# Design review: a minibinder against a ferritin/DPS domain protein

## The starting interface

The starting design was a helical minibinder of 94 residues, aimed at a ferritin/DPS protein domain-containing protein. All structures and binding outcomes here were computed, and none comes from experiment.

Target sequence: MATEFKDEINSNKPAAIFALMLLHEVTNAHLLHWATNSFSKHEALGEFYDSLNDKADAYVEAYMGKYGQLKIDGYPEVYSLPNTDEVAHLEDFSNNVKKVRGMLPQDSELNNLVDEIADLIDGTLYKLRFLK

Starting binder: SGNLRKFLRQIFEGSDFSPEFKKELKGLMEQAKKAIKAGDQKKVQKLMKEAADKAKKKNKKLSEVFLMIADMAGSPQLMLFVLFMVEEVLFVLN

The predicted pose of the binder on its target:
């Protein structure tokens, strides 16, 4: 019972949810990139979703190298459109990354890749907040 | 916060919940799933805060997990995943 529960909590499901979160955010940042009237936000969001896509791929491949192939089956097909307030949107995304990372494996190599995603979010928030 | 795995363990170990309490939570959780799928974040927050209040005196970590779900704006897949894990702990493993 305790061992079975422990194995179930440490399954590949948290990483699969994280991968879905990242790819949904690539799409949402792309939509915000199109929707904005601000050239500086357009450029910042364009750089963001491109970089996030690459970092998502890096994390998932590193994870699968350590823990095996991810399966995304069995999760509900849900998606939400982005908040049109770009700063609030990325703040929510940042907060959710912080929440999910406590469920991911704590290998230093994987944590470094999550840190790169967090750094990308912070850098993009700087650009969205302060650059015109 | 970052110890959801530990919270789920503590909910599992504190599993002596009455059938009436479980039925009440099940109702709120079903409504929350519908609100999440509909994108109604205000209703999700209201339902999860109500669930947290009902759980507070029975199991503090269960209450904290419901509040965590209420704070997951923009990630319906994460909200549903965590809600499904709570459901598994409360109704399948216990």
């Amino acid at each position: 019972m305790a061992t079975e529960f422990k194995d179930e909590i440490n399954s590949n499901k948290p990483a699969a949810i994280f991968a879905l979160m990242l790819l949904h955010e690539v799409t949402n940042a792309h939509l915000l990139h199109w929707a904005t009237n601000s050239f500086s936000k357009h450029e910042a969001l364009g750089e963001f979703y491109d970089s996030l896509n690459d970092k998502a791929d890096a994390y998932v491949e590193a994870y699968m190298g350590k823990y095996g192939q991810l399966k995304i089956d069995g999760y509900p097909e849900v998606y939400s459109l982005p908040n049109t307030d770009e700063v609030a949107h990325l703040e929510d995304f940042s907060n959710n990354v912080k929440k999910v990372r406590g469920m991911l494996p704590q290998d230093s190599e994987l944590n470094n890749l999550v840190d790169e995603i967090a750094d990308l979010i912070d850098g993009t928030l700087y650009k969205l907040r302060f650059l015109k | 916060s970052g110890n959801l795995r530990k919270f789920l363990r503590q909910i599992f170990e504190g599993s002596d919940f009455s059938p009436e309490f479980k039925k009440e939570l099940k109702g709120l959780m079903e409504q929350a799933k519908k609100a999440i799928k509909a994108g109604d974040q205000k209703k999700v927050q209201k339902l999860m805060k109500e669930a947290a209040d009902k759980a507070k005196k029975k199991n503090k970590k269960l209450s904290e997990v419901f509040l965590m779900i209420a704070d997951m704006a923009g990630s319906p897949q994460l909200m549903l995943f965590v809600l499904f894990m709570v459901e598994e702990v409360l109704f399948v493993l216990n």

The binder's helix 5 lay across the target's helices and an adjoining loop. Its L78 and F81 covered a largely nonpolar patch including the target's I17, M21, V100 and M103, while its P76 and L80 met the loop around the target's V78. On one side, binder helix 1 rested against the target's N-terminal F5 and I9. On the other, the end of binder helix 4 and the following turn met the target's N95, N96 and K99.

A script chose the edits, all in the binder. Each trial was built on and compared with the incumbent, the best design up to that point.

## Helix 1 and the turn after helix 4

Trial 1 combined R9M and G74L. R9 had rested on the target's F5, and G74 had only grazed the target's S80 and N96. Predicted target engagement fell far below the incumbent's. No reliable binding arrangement emerged. Leucine may have strained a turn that needed glycine's flexibility, but the two edits could not be separated.

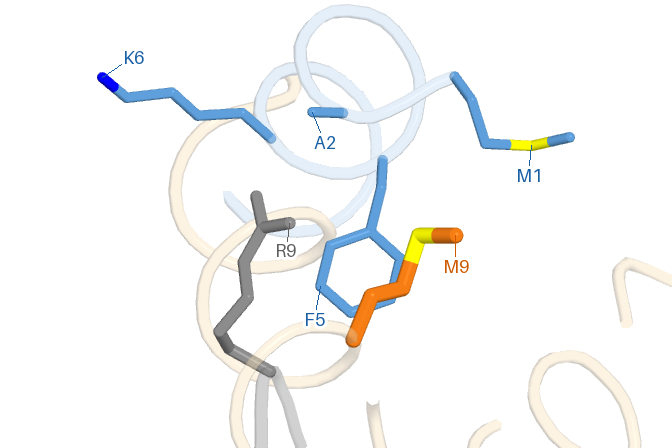
R9M near the target's M1, A2, F5 and K6, with the variant laid onto the earlier pose; close-ups show the old side chain in gray, the new in orange and target residues in blue. The close-ups each come from a single predicted structure, whose polar contacts are dashed; the text counts only contacts that most of the models share.

Trial 2 made M72F, replacing a methionine that lay against the target's K99. Bearing this substitution, the binder was predicted to bind less strongly. It could not be placed with confidence, perhaps because a rigid ring followed the lysine's hydrocarbon stem less well than a flexible chain.

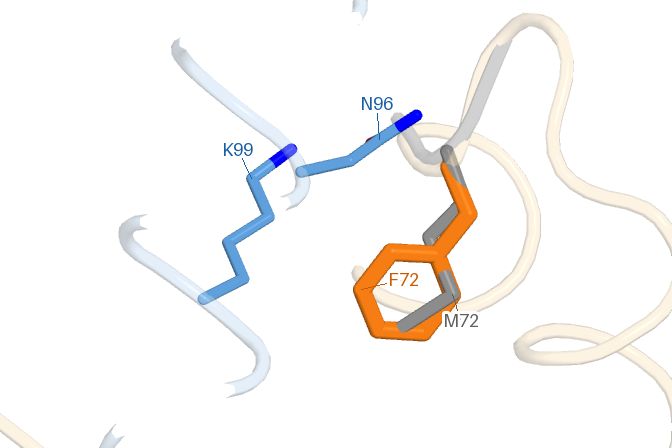
M72F beside the target's N96 and K99.

Trial 3 made D71F. The aspartate had hydrogen-bonded to the target's N95 and formed a salt bridge with its K99, with backbone hydrogen bonds to both. The D71F form was predicted to grip far less tightly. Its position on the target became uncertain. Phenylalanine offered neither charge nor a side-chain hydrogen bond, which probably mattered at this polar edge.

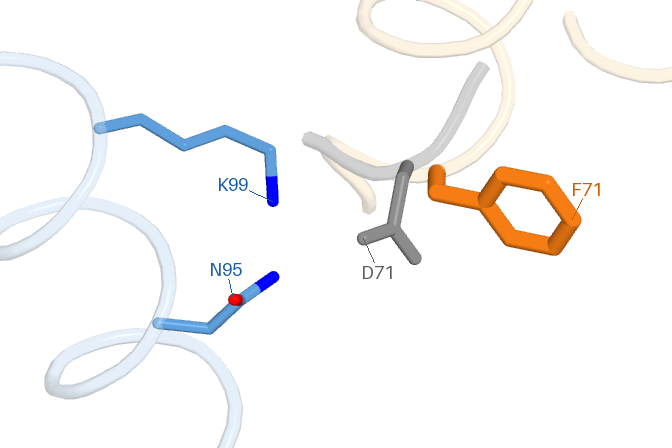
D71F near the target's N95 and K99, with the variant laid onto the earlier pose.

Trial 4 made F12W, where phenylalanine had touched the target's M1 and F5. With F12W, the binder was predicted to hold the target more firmly, and it became the incumbent. Tryptophan covered the target's A2, T3, E4 and F5, so its broader ring probably gave that segment more surface to settle on. Nearby, binder R5 traded contacts with the target's I9 and N10 for a salt bridge to D7, and binder L4 reached the target's P14.

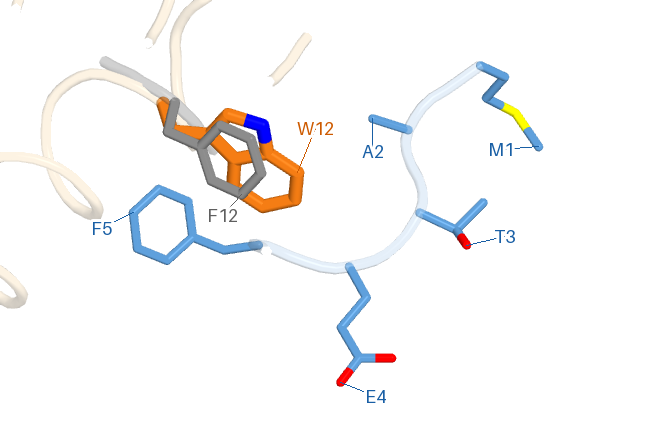
F12W beside the target's M1, A2, T3, E4 and F5.

## The central patch and its margins

Trial 5 paired L78T with L93Q. L78 had sat against the target's M21 and V100, and L93 against its F5. Computed engagement dropped sharply relative to the incumbent. No dependable pose remained. Both edits put polar groups against nonpolar surfaces, and either could have been responsible.

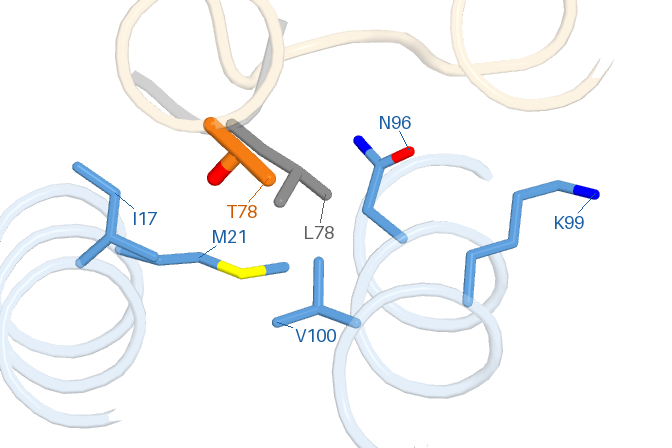
L78T among the target's I17, M21, N96, K99 and V100.

Trial 6 combined R9I and M72E. R9 had touched the target's F5, while M72 leaned on the target's K99 and made a backbone hydrogen bond to N96. Bearing both substitutions, the binder was expected to bind far less strongly. The model found no convincing placement. Offering the lysine an opposite charge was evidently not enough, although the loss of R9 clouded the reading.

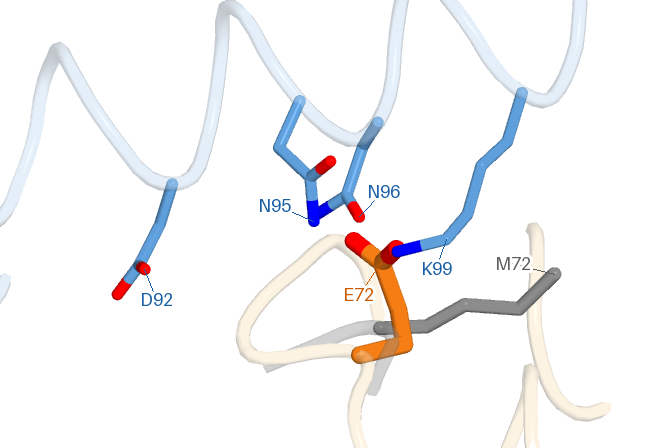
M72E near the target's D92, N95, N96 and K99, with the variant laid onto the earlier pose.

Trial 7 made N3D and R5Q. N3 had touched the target's G102, and R5 had formed the salt bridge with its D7. This form was predicted to grip about as tightly as the incumbent, which stayed. Binder D3 hydrogen-bonded to the target's Q106, while binder Q5 merely brushed the target's F5. Either the gain offset the loss, or these peripheral contacts counted for little.

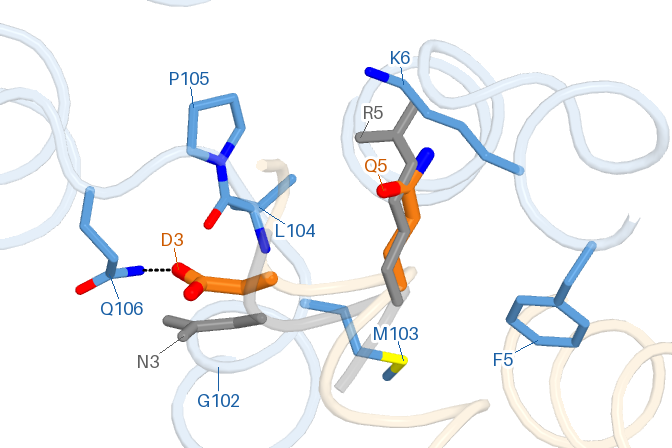
N3D and R5Q with the target's F5, K6 and the stretch from G102 to Q106.

Trial 8 made D71H, at the aspartate that bonded to the target's N95 and K99. With D71H, the modelled binder held the target less firmly. It took a different pose, with histidine only just reaching the target's K99. Together with D71F, this suggested that a small acidic side chain suited the site better than a ring, even a polar one.

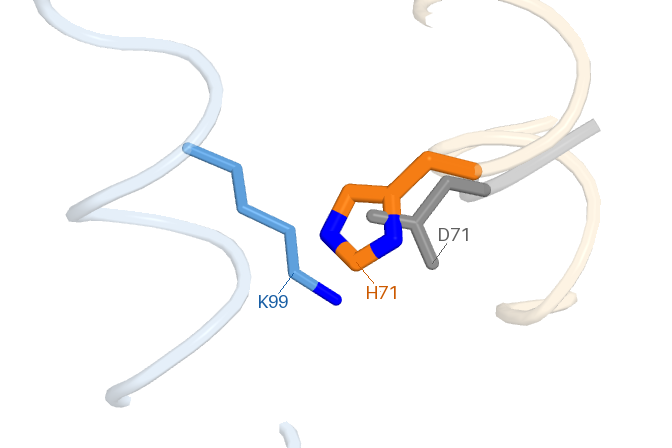
D71H near the target's K99, with the old binder laid onto the new pose.

Trial 9 made F81I. The ring had lain against the target's K13, P14 and I17. The predicted effect on engagement was a large reduction. The binder no longer docked reliably. Isoleucine kept the nonpolar character, so its shorter, branched shape was the likelier problem.

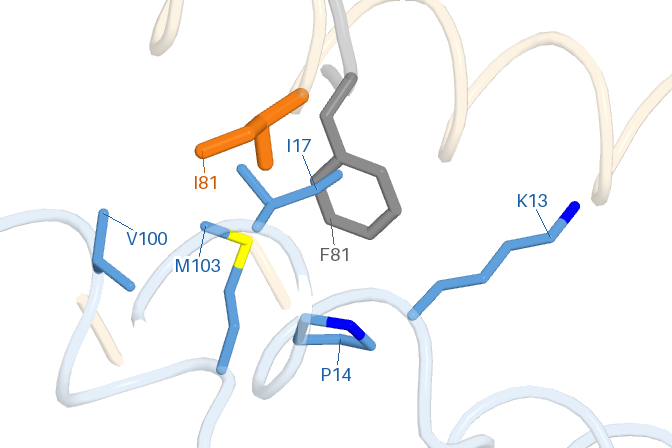
F81I among the target's K13, P14, I17, V100 and M103.

Trial 10 combined S75P and P76F. S75 had hydrogen-bonded to the target's N96, and P76 had nestled against its V78, Y79 and S80. Bearing these substitutions, the binder was predicted to bind less strongly. Binder P75 lost the hydrogen bond, and F76 kept only the target's V78 and S80. The pose shifted, pulling binder L4, L8 and R9 from their partners. Moving the proline may have disturbed the start of helix 5, though neither edit was tested alone.

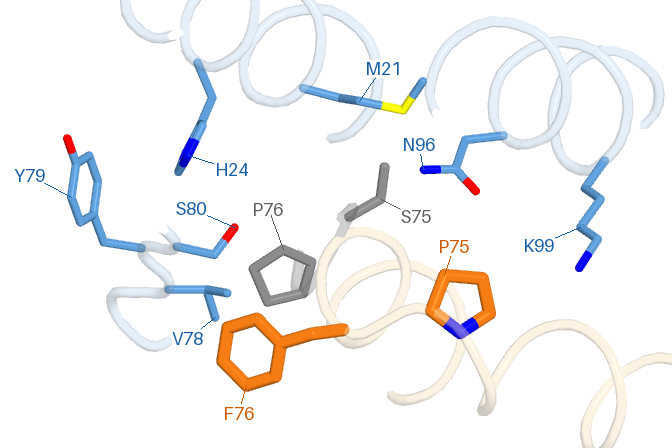
S75P and P76F with the target's M21, H24, V78, Y79, S80, N96 and K99.

## The binder's N-terminus and helix 5

Trial 11 made L4P, replacing a leucine that touched the target's P14. The L4P form was predicted to grip more tightly and became the incumbent, retaining W12. In a shifted pose, proline lay against the target's Y67, binder G2 made backbone hydrogen bonds to the target's Y67 and D107, and binder F7 reached the target's M103. Proline may have stiffened the tail in a useful shape. The gain came despite lost hydrogen bonds from binder D71 and M72 to the target's N95 and N96.

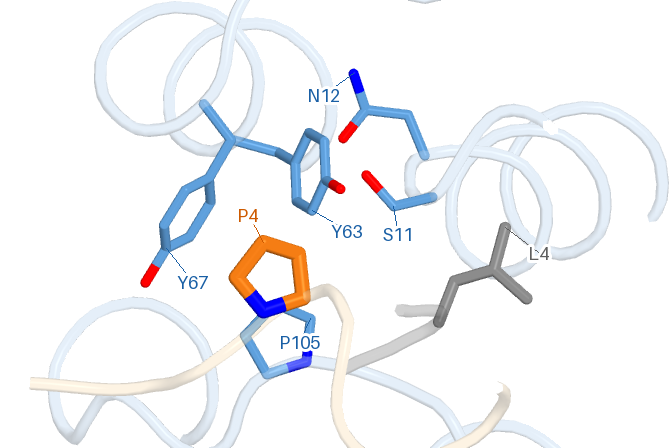
L4P near the target's S11, N12, Y63, Y67 and P105, with the old binder laid onto the new pose.

Trial 12 made L78Y. The leucine had fitted among the target's M21, N96 and V100. With L78Y, the binder was expected to hold the target far less firmly. No trustworthy complex was obtained. Tyrosine was probably too bulky or too polar here; with the earlier threonine variant, this pointed to a medium-sized nonpolar side chain.

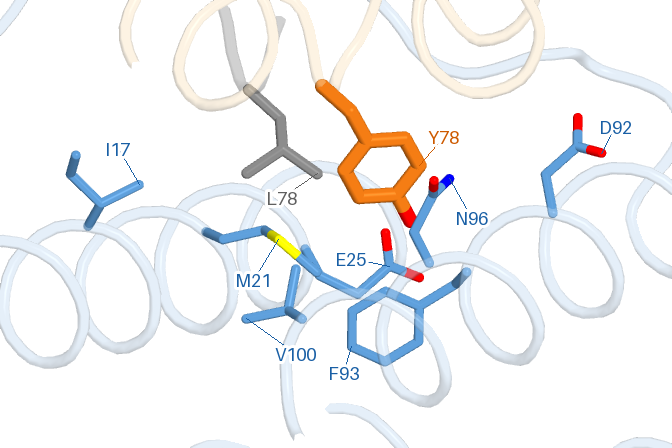
L78Y among the target's I17, M21, E25, D92, F93, N96 and V100.

Trial 13 made E88N. In the incumbent, E88 formed a salt bridge with the target's K13. Predicted engagement was reduced. Asparagine found no lasting partner, and as the pose shifted, binder R9 and L93 came away from the target's F5 and I9, respectively. The shorter, neutral side chain probably lacked both the reach and the charge to hold the lysine.

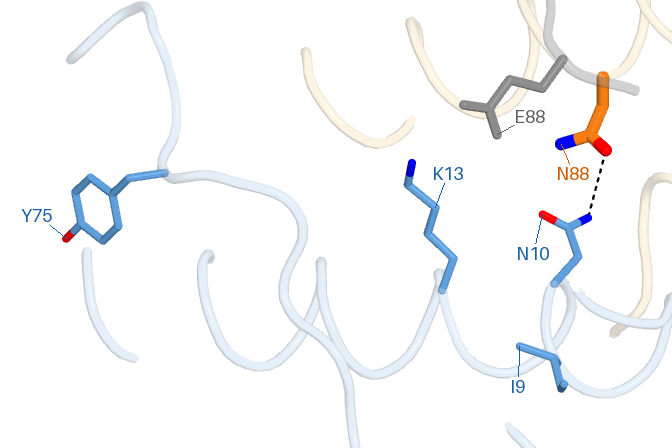
E88N near the target's I9, N10, K13 and Y75.

Trial 14 paired F84Y with M85L. F84 had touched the target's P76, and M85 its K13, P14, I17 and M103. Bearing both substitutions, the binder was predicted to bind more strongly, and both joined W12 and P4 in the new incumbent. Tyrosine hydrogen-bonded to the target's E77, while leucine kept the target's K13 and I17. Binder K37 also formed a salt bridge with that E77, and binder G74 gained a backbone hydrogen bond to the target's S80. Better anchoring of this target loop was a plausible cause, but neither edit could be credited alone.

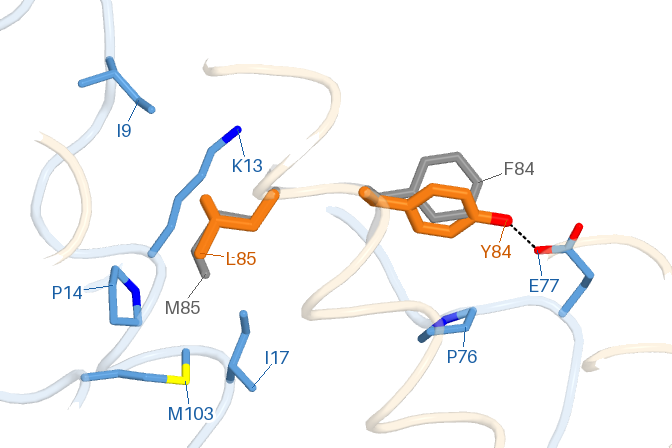
F84Y and M85L with the target's I9, K13, P14, I17, P76, E77 and M103.

## Helix 1 and the C-terminal face

Trial 15 combined F7M and L8I. F7 had rested on the target's M103, and L8 among its F5, I9 and P14. This form was predicted to grip less tightly. The binder adopted another pose, in which neither new residue kept steady contact. Both edits were nonpolar swaps, so altered shape in one or both was the likely cause.

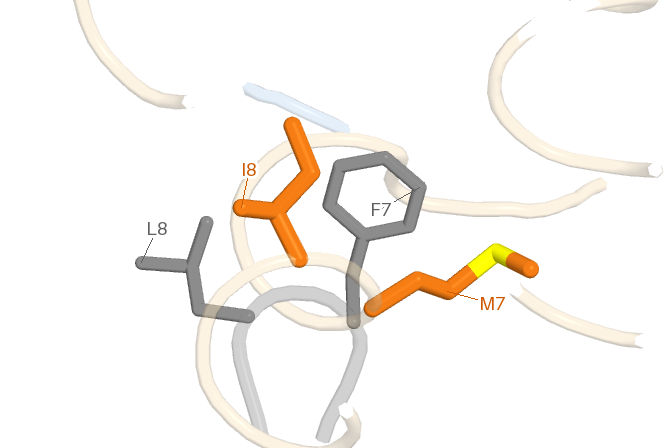
F7M and L8I, with the old binder laid onto the new pose and no target residue close enough to draw.

Trial 16 made E88F and L93D. E88 had touched the target's I9 and paired with its K13; L93 had lain against its F5, E8 and I9. With these edits, the modelled binder held the target far less firmly. Binder F88 touched the target's N10 and K13 without a salt bridge, and D93 scarcely reached the target's A2. Binder L8 also lost the target's F5. Losing the charge pair and bringing an acid toward the target's E8 may both have contributed.

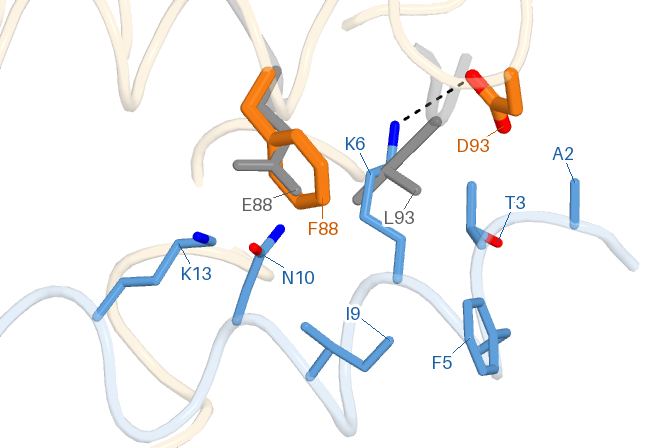
E88F and L93D with the target's A2, T3, F5, K6, I9, N10 and K13.

Trial 17 combined Y84L and V89N. Y84 had hydrogen-bonded to the target's E77, whereas V89 had only skimmed its I9. Computed engagement fell steeply. Neither replacement stayed in contact, and the pose shifted, undoing the contacts of binder G2 and P4 with the target's Y67. The loss fitted a role for the tyrosine hydroxyl, but asparagine could also have unsettled helix 5.

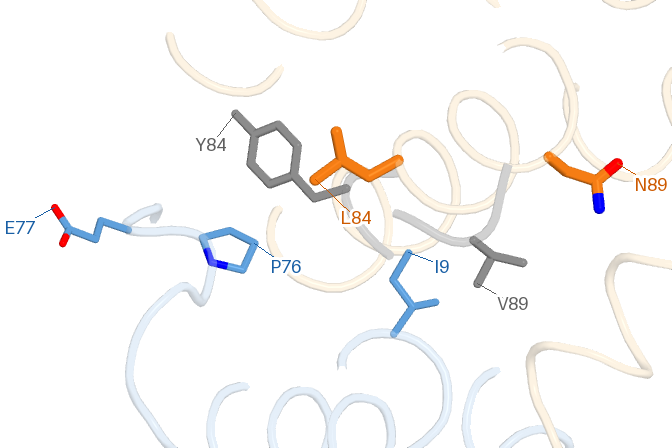
Y84L and V89N near the target's I9, P76 and E77.

Trial 18 paired R5K with F81H. R5 had touched the target's F5 and S11, and F81 its I17, L20, Y75 and P76. Bearing both substitutions, the binder was predicted to bind with about the same strength, so the incumbent stayed. Lysine kept its predecessor's contacts and added a salt bridge to the target's D7; histidine kept the target's I17 and P76. Set beside F81I, this suggested that a flat ring mattered at position 81, although the lysine may have masked a cost.

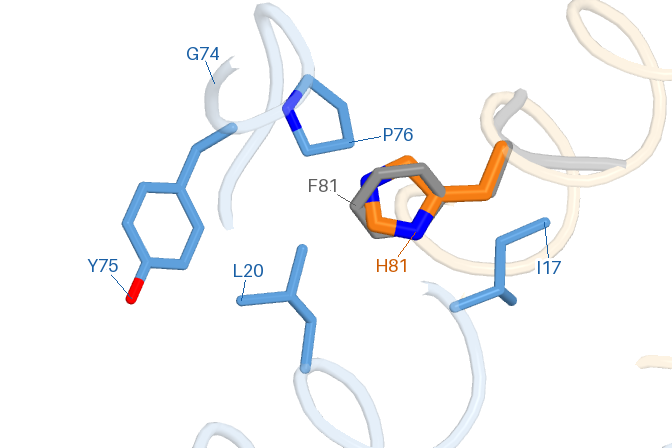
F81H beside the target's I17, L20, G74, Y75 and P76.

## What the target wants from a binder

The best design came from trial 14 and carried L4P, F12W, F84Y and M85L. Its interface was modelled with confidence, and its predicted binding was far better than the starting design's.

Final binder: SGNPRKFLRQIWEGSDFSPEFKKELKGLMEQAKKAIKAGDQKKVQKLMKEAADKAKKKNKKLSEVFLMIADMAGSPQLMLFVLYLVEEVLFVLN

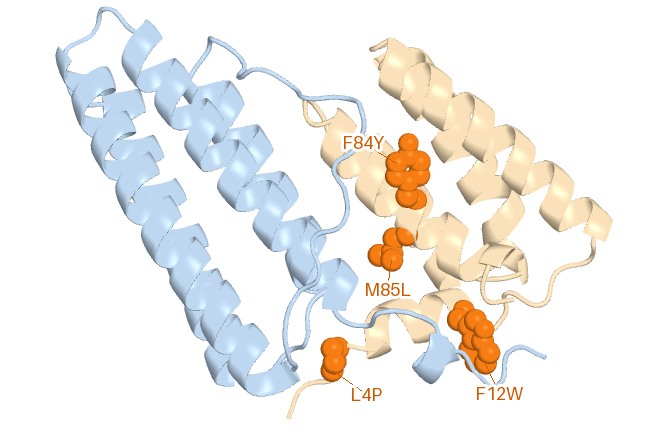
The whole final complex, with the target in pale blue, the binder in pale orange and side chains that differ from the start as orange spheres.

At the centre, the predictions favored leucine at binder position 78, against the target's M21 and V100, and a flat ring at 81, over its I17. Around that core, they favored aspartate at binder position 71 beside the target's K99, methionine at 72, and glutamate at 88 facing the target's K13. Binder Y84 and L85 were favored as a pair, with the tyrosine bonding to the target's E77.

Toward the binder's N-terminus, the predictions favored tryptophan at 12 over the target's first residues and proline at 4 against its Y67. Paired edits gave weaker support for keeping binder F7, L8, R9 and L93, along with the turn from G74 to P76. Binder positions 3 and 5 appeared tolerant.

The changes to avoid, on these predictions, were rings at binder positions 71 and 72, tyrosine at 78, isoleucine at 81 and loss of the acid at 88. Polar residues at 78 and 93 were also suspect, since both positions faced nonpolar target side chains.